Nanobody edits against a DnaJ domain-containing protein

Target, a DnaJ domain-containing protein from Anaerolineae bacterium: MLQDAKLDIAYKQLGLTRDAVEDDVKSAFRKLARECHPDVSHLPKEEAEHRFRAIIEAYTYIRTTNGW

Starting nanobody, numbered sequentially along the chain: DVQLVESGGGSVQAGGSLRLSCAASGKYSGLKILGWFRQAPGKEREGVAAGLSNVDLTYYADSVKGRFTVSLDNAENTVYLQMNSLKPEDTALYYCAAGRRYHVSALSPSYYDYWGQGTQVTVSS

Backbone model:
């Protein structure tokens, strides 16, 4: 139950559901990471860095959990 | 308490290739970013290429895109810089650097806590 909820939260952080395939997860991660770049982001720098680290943590958790 | 040791520098003619290596030792398990910087005489140190540990994400200076490739070998705790199609303006002292936090566009020297001593790359026409 709690492990399933944590994985669901990680997919949601990438704008996905648990039925996403590996390539979808990679593509979502790369898109969101690019949007955090100072040349693109409208967020203050510190908030963009927080967002960036959150999407990395979500992506890393999904990869580790799925063995990718 | 992280030591970085560069190797692979040298002299090459324009159009040639070199591969730089940087081996990390010490308390390197917490490193999040690994990058290459360069400094030519009379110029400021500039970011060349960087890789984010454990994710497939890299950043490059515009001047090297398509010519240089950074890669990380987690098994050997080593970062590489493959430099192809070298130009005289690539002549510089190249530094390996490492930092403990992820940063978007990790090409700023201020993001890096540990630095190697540098390896000279000289490109002649």
């Amino acid at each position: 139950m709690l492990q399933d909820a944590k994985l669901d939260i990680a997919y949601k952080q990438l704008g996905l559901t648990r039925d996403a395939v590996e390539d979808d997860v990679k593509s979502a991660f790369r898109k969101l990471a690019r949007e955090c770049h100072p040349d693109v982001s409208h967020l203050p720098k510190e908030e963009a860095e927080h967002r960036f680290r959150a999407i990395i943590e979500a992506y890393t958790y999904i990869r580790t959990t799925n063995g990718w | 308490d992280v030591q970085l040791v560069e190797s692979g520098g040298g002299s090459v003619q324009a159009g040639g290739s070199l591969r730089l290596s940087c081996a990390a030792s010490g308390k390197y398990s917490g490193l999040k970013i690994l990058g290459w910087f360069r400094q030519a005489p009379g110029k400021e140190r500039e970011g060349v290429a960087a890789g984010l540990s454990n994710v497939d994400l890299t950043y490059y200076a515009d001047s090297v895109k398509g010519r240089f490739t950074v890669s990380l070998d987690n098994a050997e705790n080593t970062v590489y810089l493959q430099m192809n199609s070298l130009k005289p303006e690539d002549t510089a002292l190249y530094y390996c650097a490492a930092g403990r936090r992820y940063h978007v566009s990790a090409l700023s020297p201020s993001y890096y806590d540990y630095w190697g001593q540098g390896t000279q790359v000289t490109v002649s026409s």

All structures and outcomes here are computed predictions, and none has been checked by experiment.

1. The binder's CDR3 residue His103 hydrogen-bonds to target Glu49. What does His103Ser do? Result: The modelled interface improves, and this becomes the best design so far. Serine keeps the bond, perhaps with less crowding. Binder Tyr111 now rests against Glu49, while binder Ser105 loses target His37.

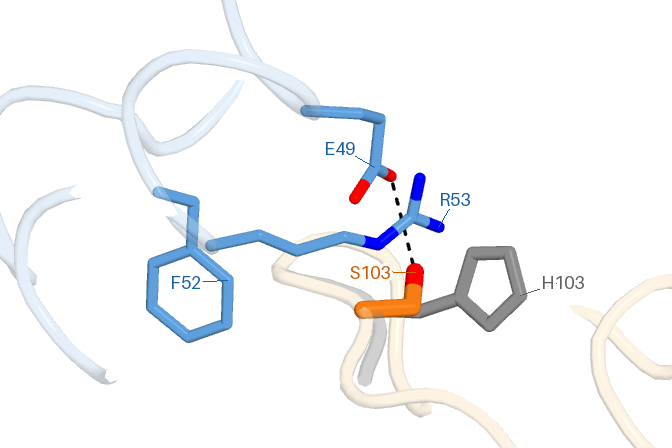
His103Ser near target Glu49, Phe52 and Arg53, with the old side chain gray, the new one orange and target residues blue. The close-ups each come from a single predicted structure, whose polar contacts are dashed; the discussion ignores those that don't recur across predictions.

2. Binder Tyr111, in CDR3, lies against target Lys45 and Glu49 and hydrogen-bonds to the latter. How does Tyr111Arg fare? Result: It is predicted to be beneficial and is kept. Arginine forms salt bridges with target Glu46 and Glu49, so its positive charge probably suits this acidic patch.

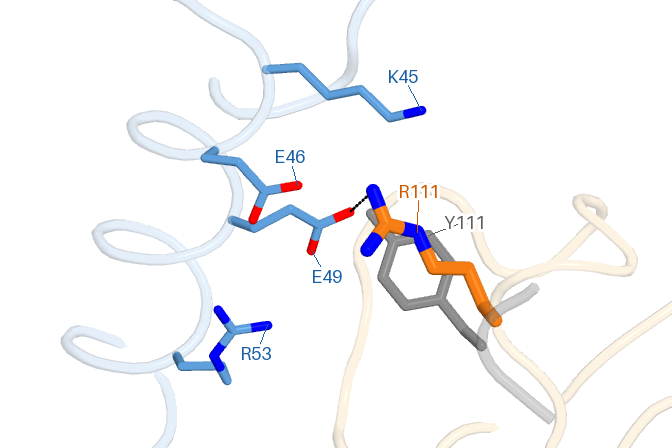
Tyr111Arg with target Lys45, Glu46, Glu49 and Arg53.

3. In CDR2, binder Val55 contacts target Phe29 and Tyr59. What follows from Val55Ile? Result: The edit is predicted to be neutral, and valine stays. Isoleucine meets the same two rings, and its extra carbon seems to add little.

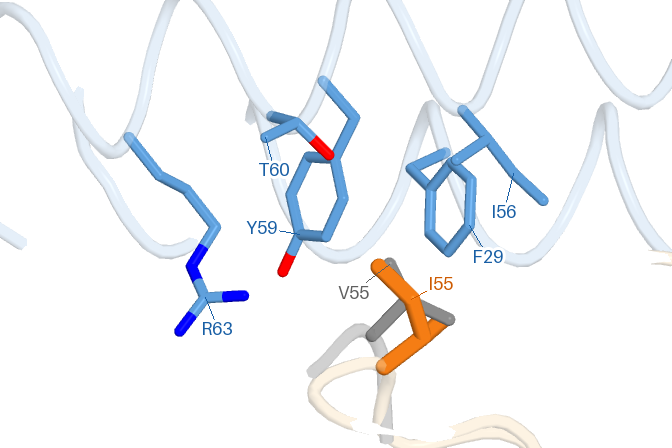
Val55Ile with target Phe29, Ile56, Tyr59, Thr60 and Arg63.

4. Binder Leu57 (CDR2) sits against target Phe29, Ala33 and Phe52. Binder Tyr102 (CDR3) contacts target Ile56 and makes a backbone hydrogen bond to target Arg53. What about Leu57Tyr/Tyr102Ile? Result: This candidate is strongly disfavored by the calculation and yields no reliable placement on the target. Tyrosine may overfill leucine's site, or isoleucine may replace a ring poorly, but the two effects cannot be separated.

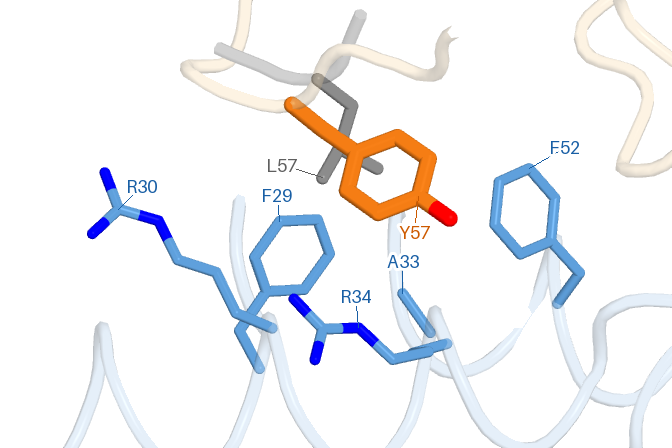
Leu57Tyr with target Phe29, Arg30, Ala33, Arg34 and Phe52.

5. Binder Asp56, in CDR2, forms salt bridges with target Lys26 and Arg30, plus a backbone hydrogen bond to Arg30. How does Asp56Asn compare? Result: It is predicted to be harmless but no better, so aspartate remains. Only the backbone bond survives, suggesting that the charge is dispensable here.

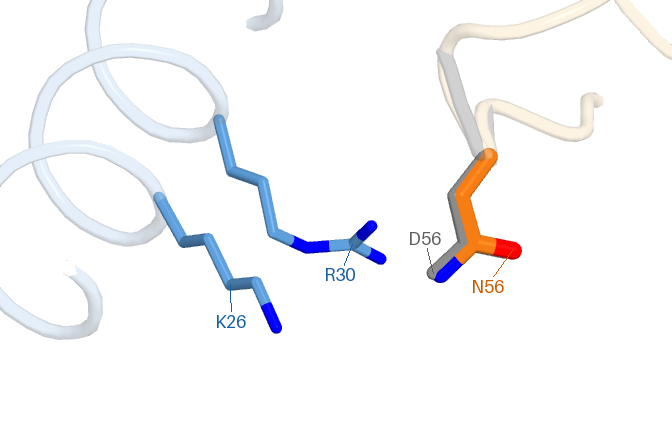
Asp56Asn with target Lys26 and Arg30.

6. Binder Ser103 hydrogen-bonds to target Glu49. What happens with Ser103Asn? Result: The modelled interface deteriorates sharply, and no dependable pose emerges. The amide may have the wrong geometry for this site. Size alone is an unlikely explanation, since the larger histidine makes the bond in the starting design.

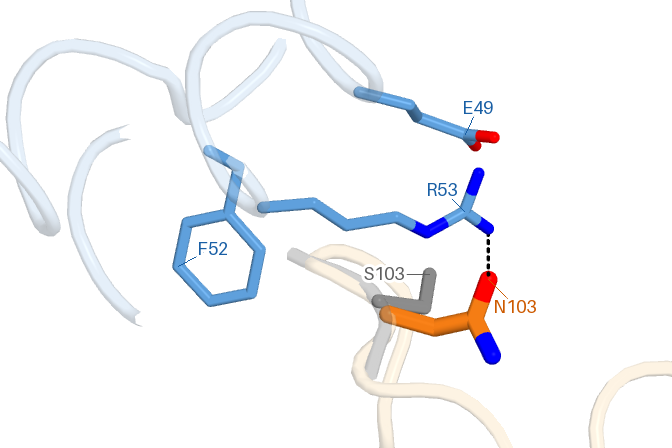
Ser103Asn with target Glu49, Phe52 and Arg53.

7. Binder Arg101, in CDR3, lies near the like-charged target Arg53, while binder Arg111 pairs with target Glu46 and Glu49. How does Arg101Trp/Arg111Gln perform? Result: It underperforms in silico. Trp101 only grazes Arg53, and Gln111 hardly reaches target Lys45 and Glu49, although binder Val104 gains contact with target Pro38. Losing the salt bridges may outweigh any relief from repulsion, but neither edit is tested alone.

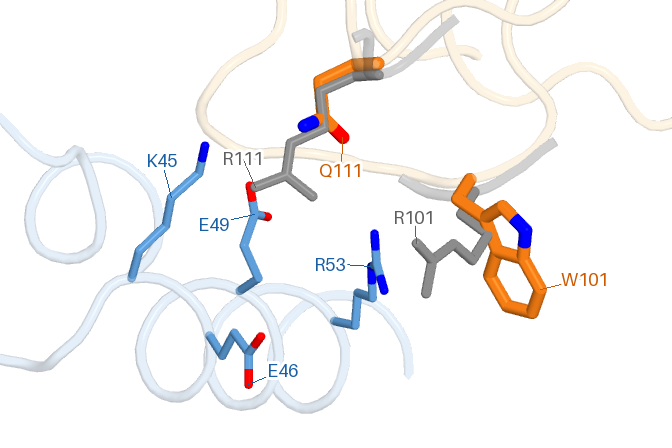
Arg101Trp/Arg111Gln with target Lys45, Glu46, Glu49 and Arg53.

8. The binder's own Tyr59, in CDR2, leans on target His37, and binder Ser103 bonds to target Glu49. What does Tyr59Phe/Ser103Asn do? Result: The pair is predicted to be highly deleterious. Phe59 keeps His37 and adds target Phe52, and binder Leu57 and Thr58 reach target Arg34. However, Asn103 and the backbone of binder Val104 both lack the bond to Glu49. Given candidate 6, Asn103 could account for the decline, leaving the effect of Phe59 uncertain.

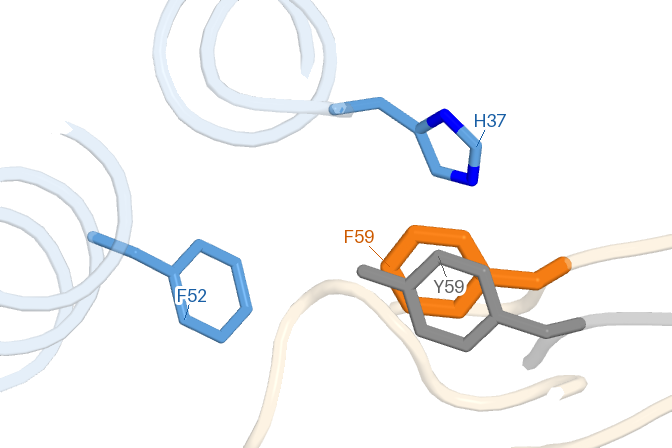
Tyr59Phe with target His37 and Phe52.

9. Binder Gly30 (CDR1) has no lasting target contact, and binder Ser105 (CDR3) only brushes target Pro38 and Glu49. What comes of Gly30Glu/Ser105Phe? Result: The candidate outperforms the best design so far in silico, and both edits carry forward. Phe105 settles against target Pro38, Lys45 and Glu49, while Glu30 finds no steady partner. Binder Asp56 loses its salt bridge to target Lys26, and binder Arg111 lies less closely against Glu49. The ring's added contact is a plausible cause of the gain, though neither edit is isolated.

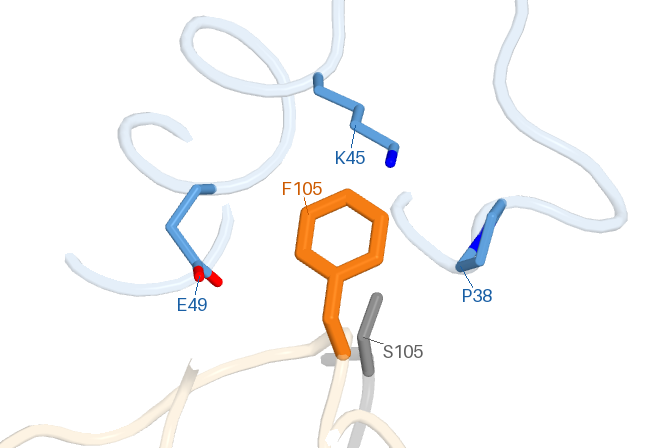
Ser105Phe with target Pro38, Lys45 and Glu49.

10. Binder Leu52 (CDR2) contacts target Phe52. Binder Val104 (CDR3) nestles against target Cys36, His37 and Phe52, with a backbone hydrogen bond to target Glu49. How does Leu52Ile/Val104Ile fare? Result: It is predicted to be harmful. Ile104 retains valine's contacts, but Ile52 only skims target Phe52 and Ile56. Earlier branching of the side chain may loosen the fit at binder position 52, although Ile104 could also contribute.

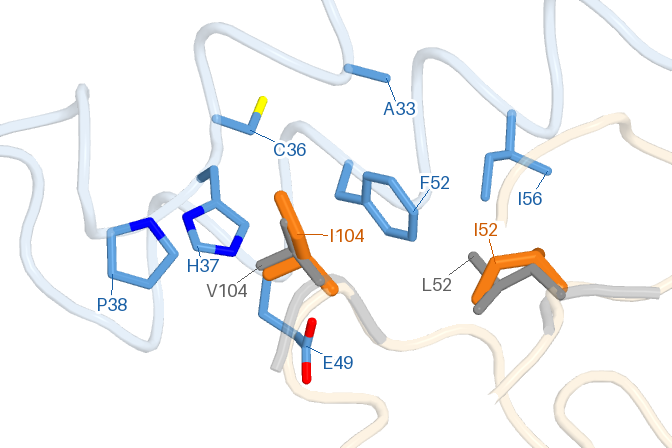
Leu52Ile/Val104Ile with target Ala33, Cys36, His37, Pro38, Glu49, Phe52 and Ile56.

11. The hydroxyl of binder Ser103 offers a partner for target Glu49. What is the effect of Ser103Phe? Result: The calculation strongly disfavors it. The ring makes little contact with target Glu49 or Phe52, and binder Tyr102 loses its backbone bond to target Arg53. A bulky group with no hydrogen-bond donor probably unsettles the loop.

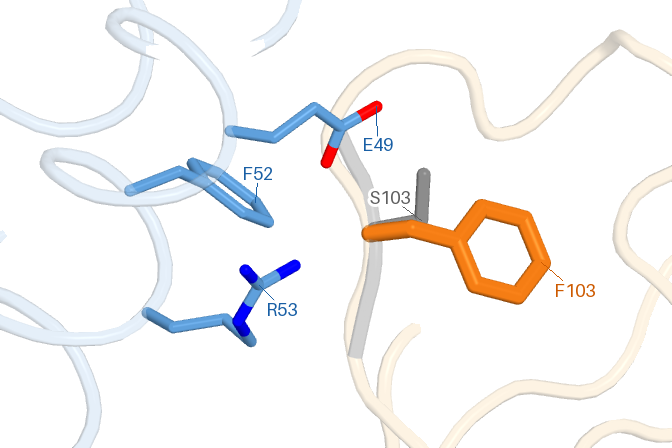
Ser103Phe with target Glu49, Phe52 and Arg53.

12. Binder Leu52 rests on the ring of target Phe52. How does Leu52Arg compare? Result: It underperforms badly in silico, with no trustworthy arrangement of the complex. A long, charged side chain is probably a poor match for this nonpolar surface.

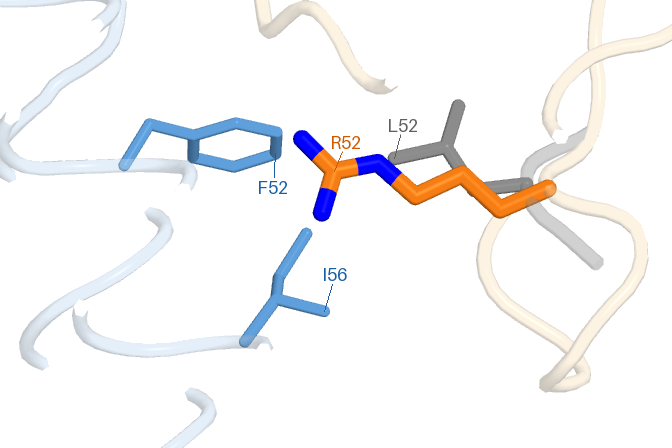
Leu52Arg, laid onto the earlier design's pose, with target Phe52 and Ile56.

13. Binder Asp56 now holds target Arg30 through a salt bridge and a backbone hydrogen bond. What does Asp56Ala do? Result: It is predicted to be very harmful. The backbone bond persists and the salt bridge goes, much as with the tolerated asparagine, so contacts do not explain the difference. A polar side chain of aspartate's size may help shape CDR2.

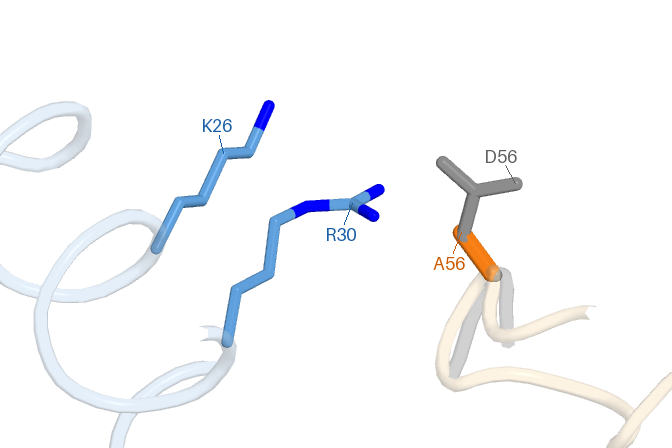
Asp56Ala with target Lys26 and Arg30.

14. Binder Arg101 lies against target Arg53 despite their shared charge, and binder Phe105 covers target Pro38, Lys45 and Glu49. What about Arg101Tyr/Phe105Trp? Result: The modelled interface deteriorates. Trp105 keeps the same partners, while Tyr101 scarcely meets Arg53. That lost contact or the bulk of tryptophan could be responsible.

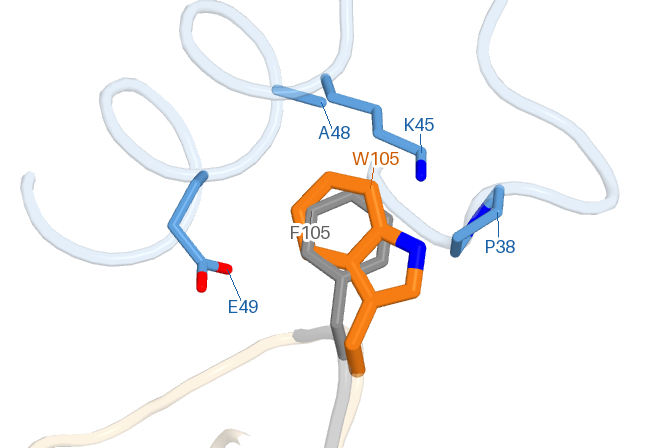
Phe105Trp with target Pro38, Lys45, Ala48 and Glu49.

15. Binder Tyr102 contacts target Ile56 and makes a backbone bond to target Arg53, while binder Arg111 forms a salt bridge with target Glu49. How does Tyr102Phe/Arg111Lys perform? Result: The pair is predicted to be neutral and is not adopted. All these contacts persist, suggesting that a ring at 102 and a positive charge at 111 suffice.

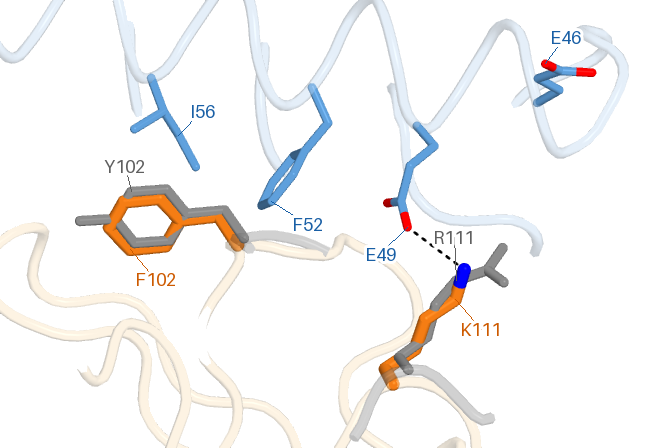
Tyr102Phe/Arg111Lys with target Glu46, Glu49, Phe52 and Ile56.

16. Binder Ser103 still hydrogen-bonds to target Glu49. What follows from Ser103Val? Result: The edit is predicted to be strongly deleterious. Valine loses that bond and just grazes target Phe52, and binder Arg101 loses close contact with target Arg53. Being small is apparently not enough without a suitably placed donor.

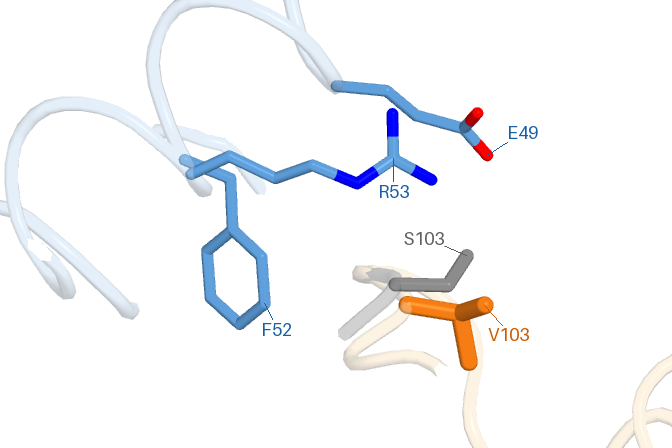
Ser103Val with target Glu49, Phe52 and Arg53.

17. Binder Val104 fits against target Cys36, His37 and Phe52 and makes a backbone bond to target Glu49. What happens with Val104Tyr? Result: The modelled interface deteriorates greatly. Tyrosine touches target His37, Pro38, Glu49 and Phe52 but loses Cys36 and the backbone bond. Binder Asp56, Tyr59 and Phe105 also lose contacts, suggesting that the oversized ring displaces both loops.

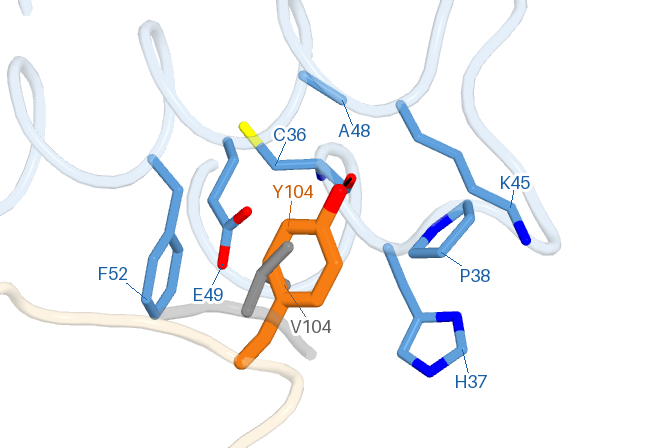
Val104Tyr with target Cys36, His37, Pro38, Lys45, Ala48, Glu49 and Phe52.

The best design overall is candidate 9, which carries Gly30Glu/His103Ser/Ser105Phe/Tyr111Arg. It far outperforms the starting nanobody in silico, although its predicted interface is only moderately certain.

Final sequence: DVQLVESGGGSVQAGGSLRLSCAASGKYSELKILGWFRQAPGKEREGVAAGLSNVDLTYYADSVKGRFTVSLDNAENTVYLQMNSLKPEDTALYYCAAGRRYSVFALSPSRYDYWGQGTQVTVSS

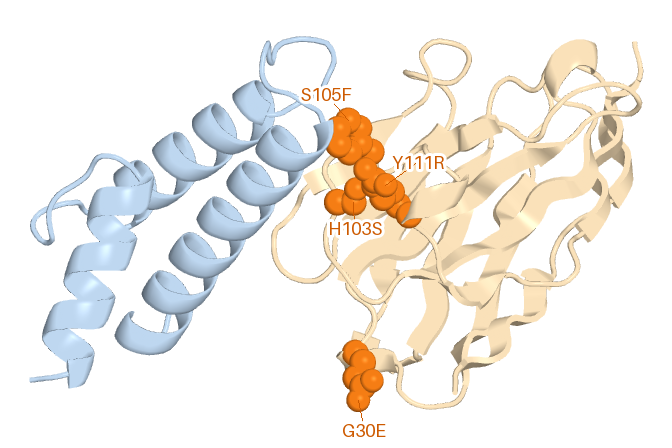
The whole final complex, with the target pale blue, the binder pale orange and the side chains that differ from the start as orange spheres.

Against this target, the predictions favor a binder that meets the hydrophobic surface around target Phe29 and Phe52 with aliphatic side chains: leucine at binder positions 52 and 57, valine or isoleucine at 55, and valine at 104. Around target Glu49, they favor serine at binder position 103, the backbone bond from 104, and a positive charge at 111. Rings suit binder position 102, against target Ile56, and probably 105, where phenylalanine covers target Pro38 and Lys45. Binder position 56, facing target Arg30, accepts aspartate or asparagine.

The calculations argue against asparagine, valine or phenylalanine at binder position 103, arginine at 52, alanine at 56 and tyrosine at 104. Tyrosine at 57 and aromatic replacements for binder Arg101 are also suspect, though they appear only in paired edits.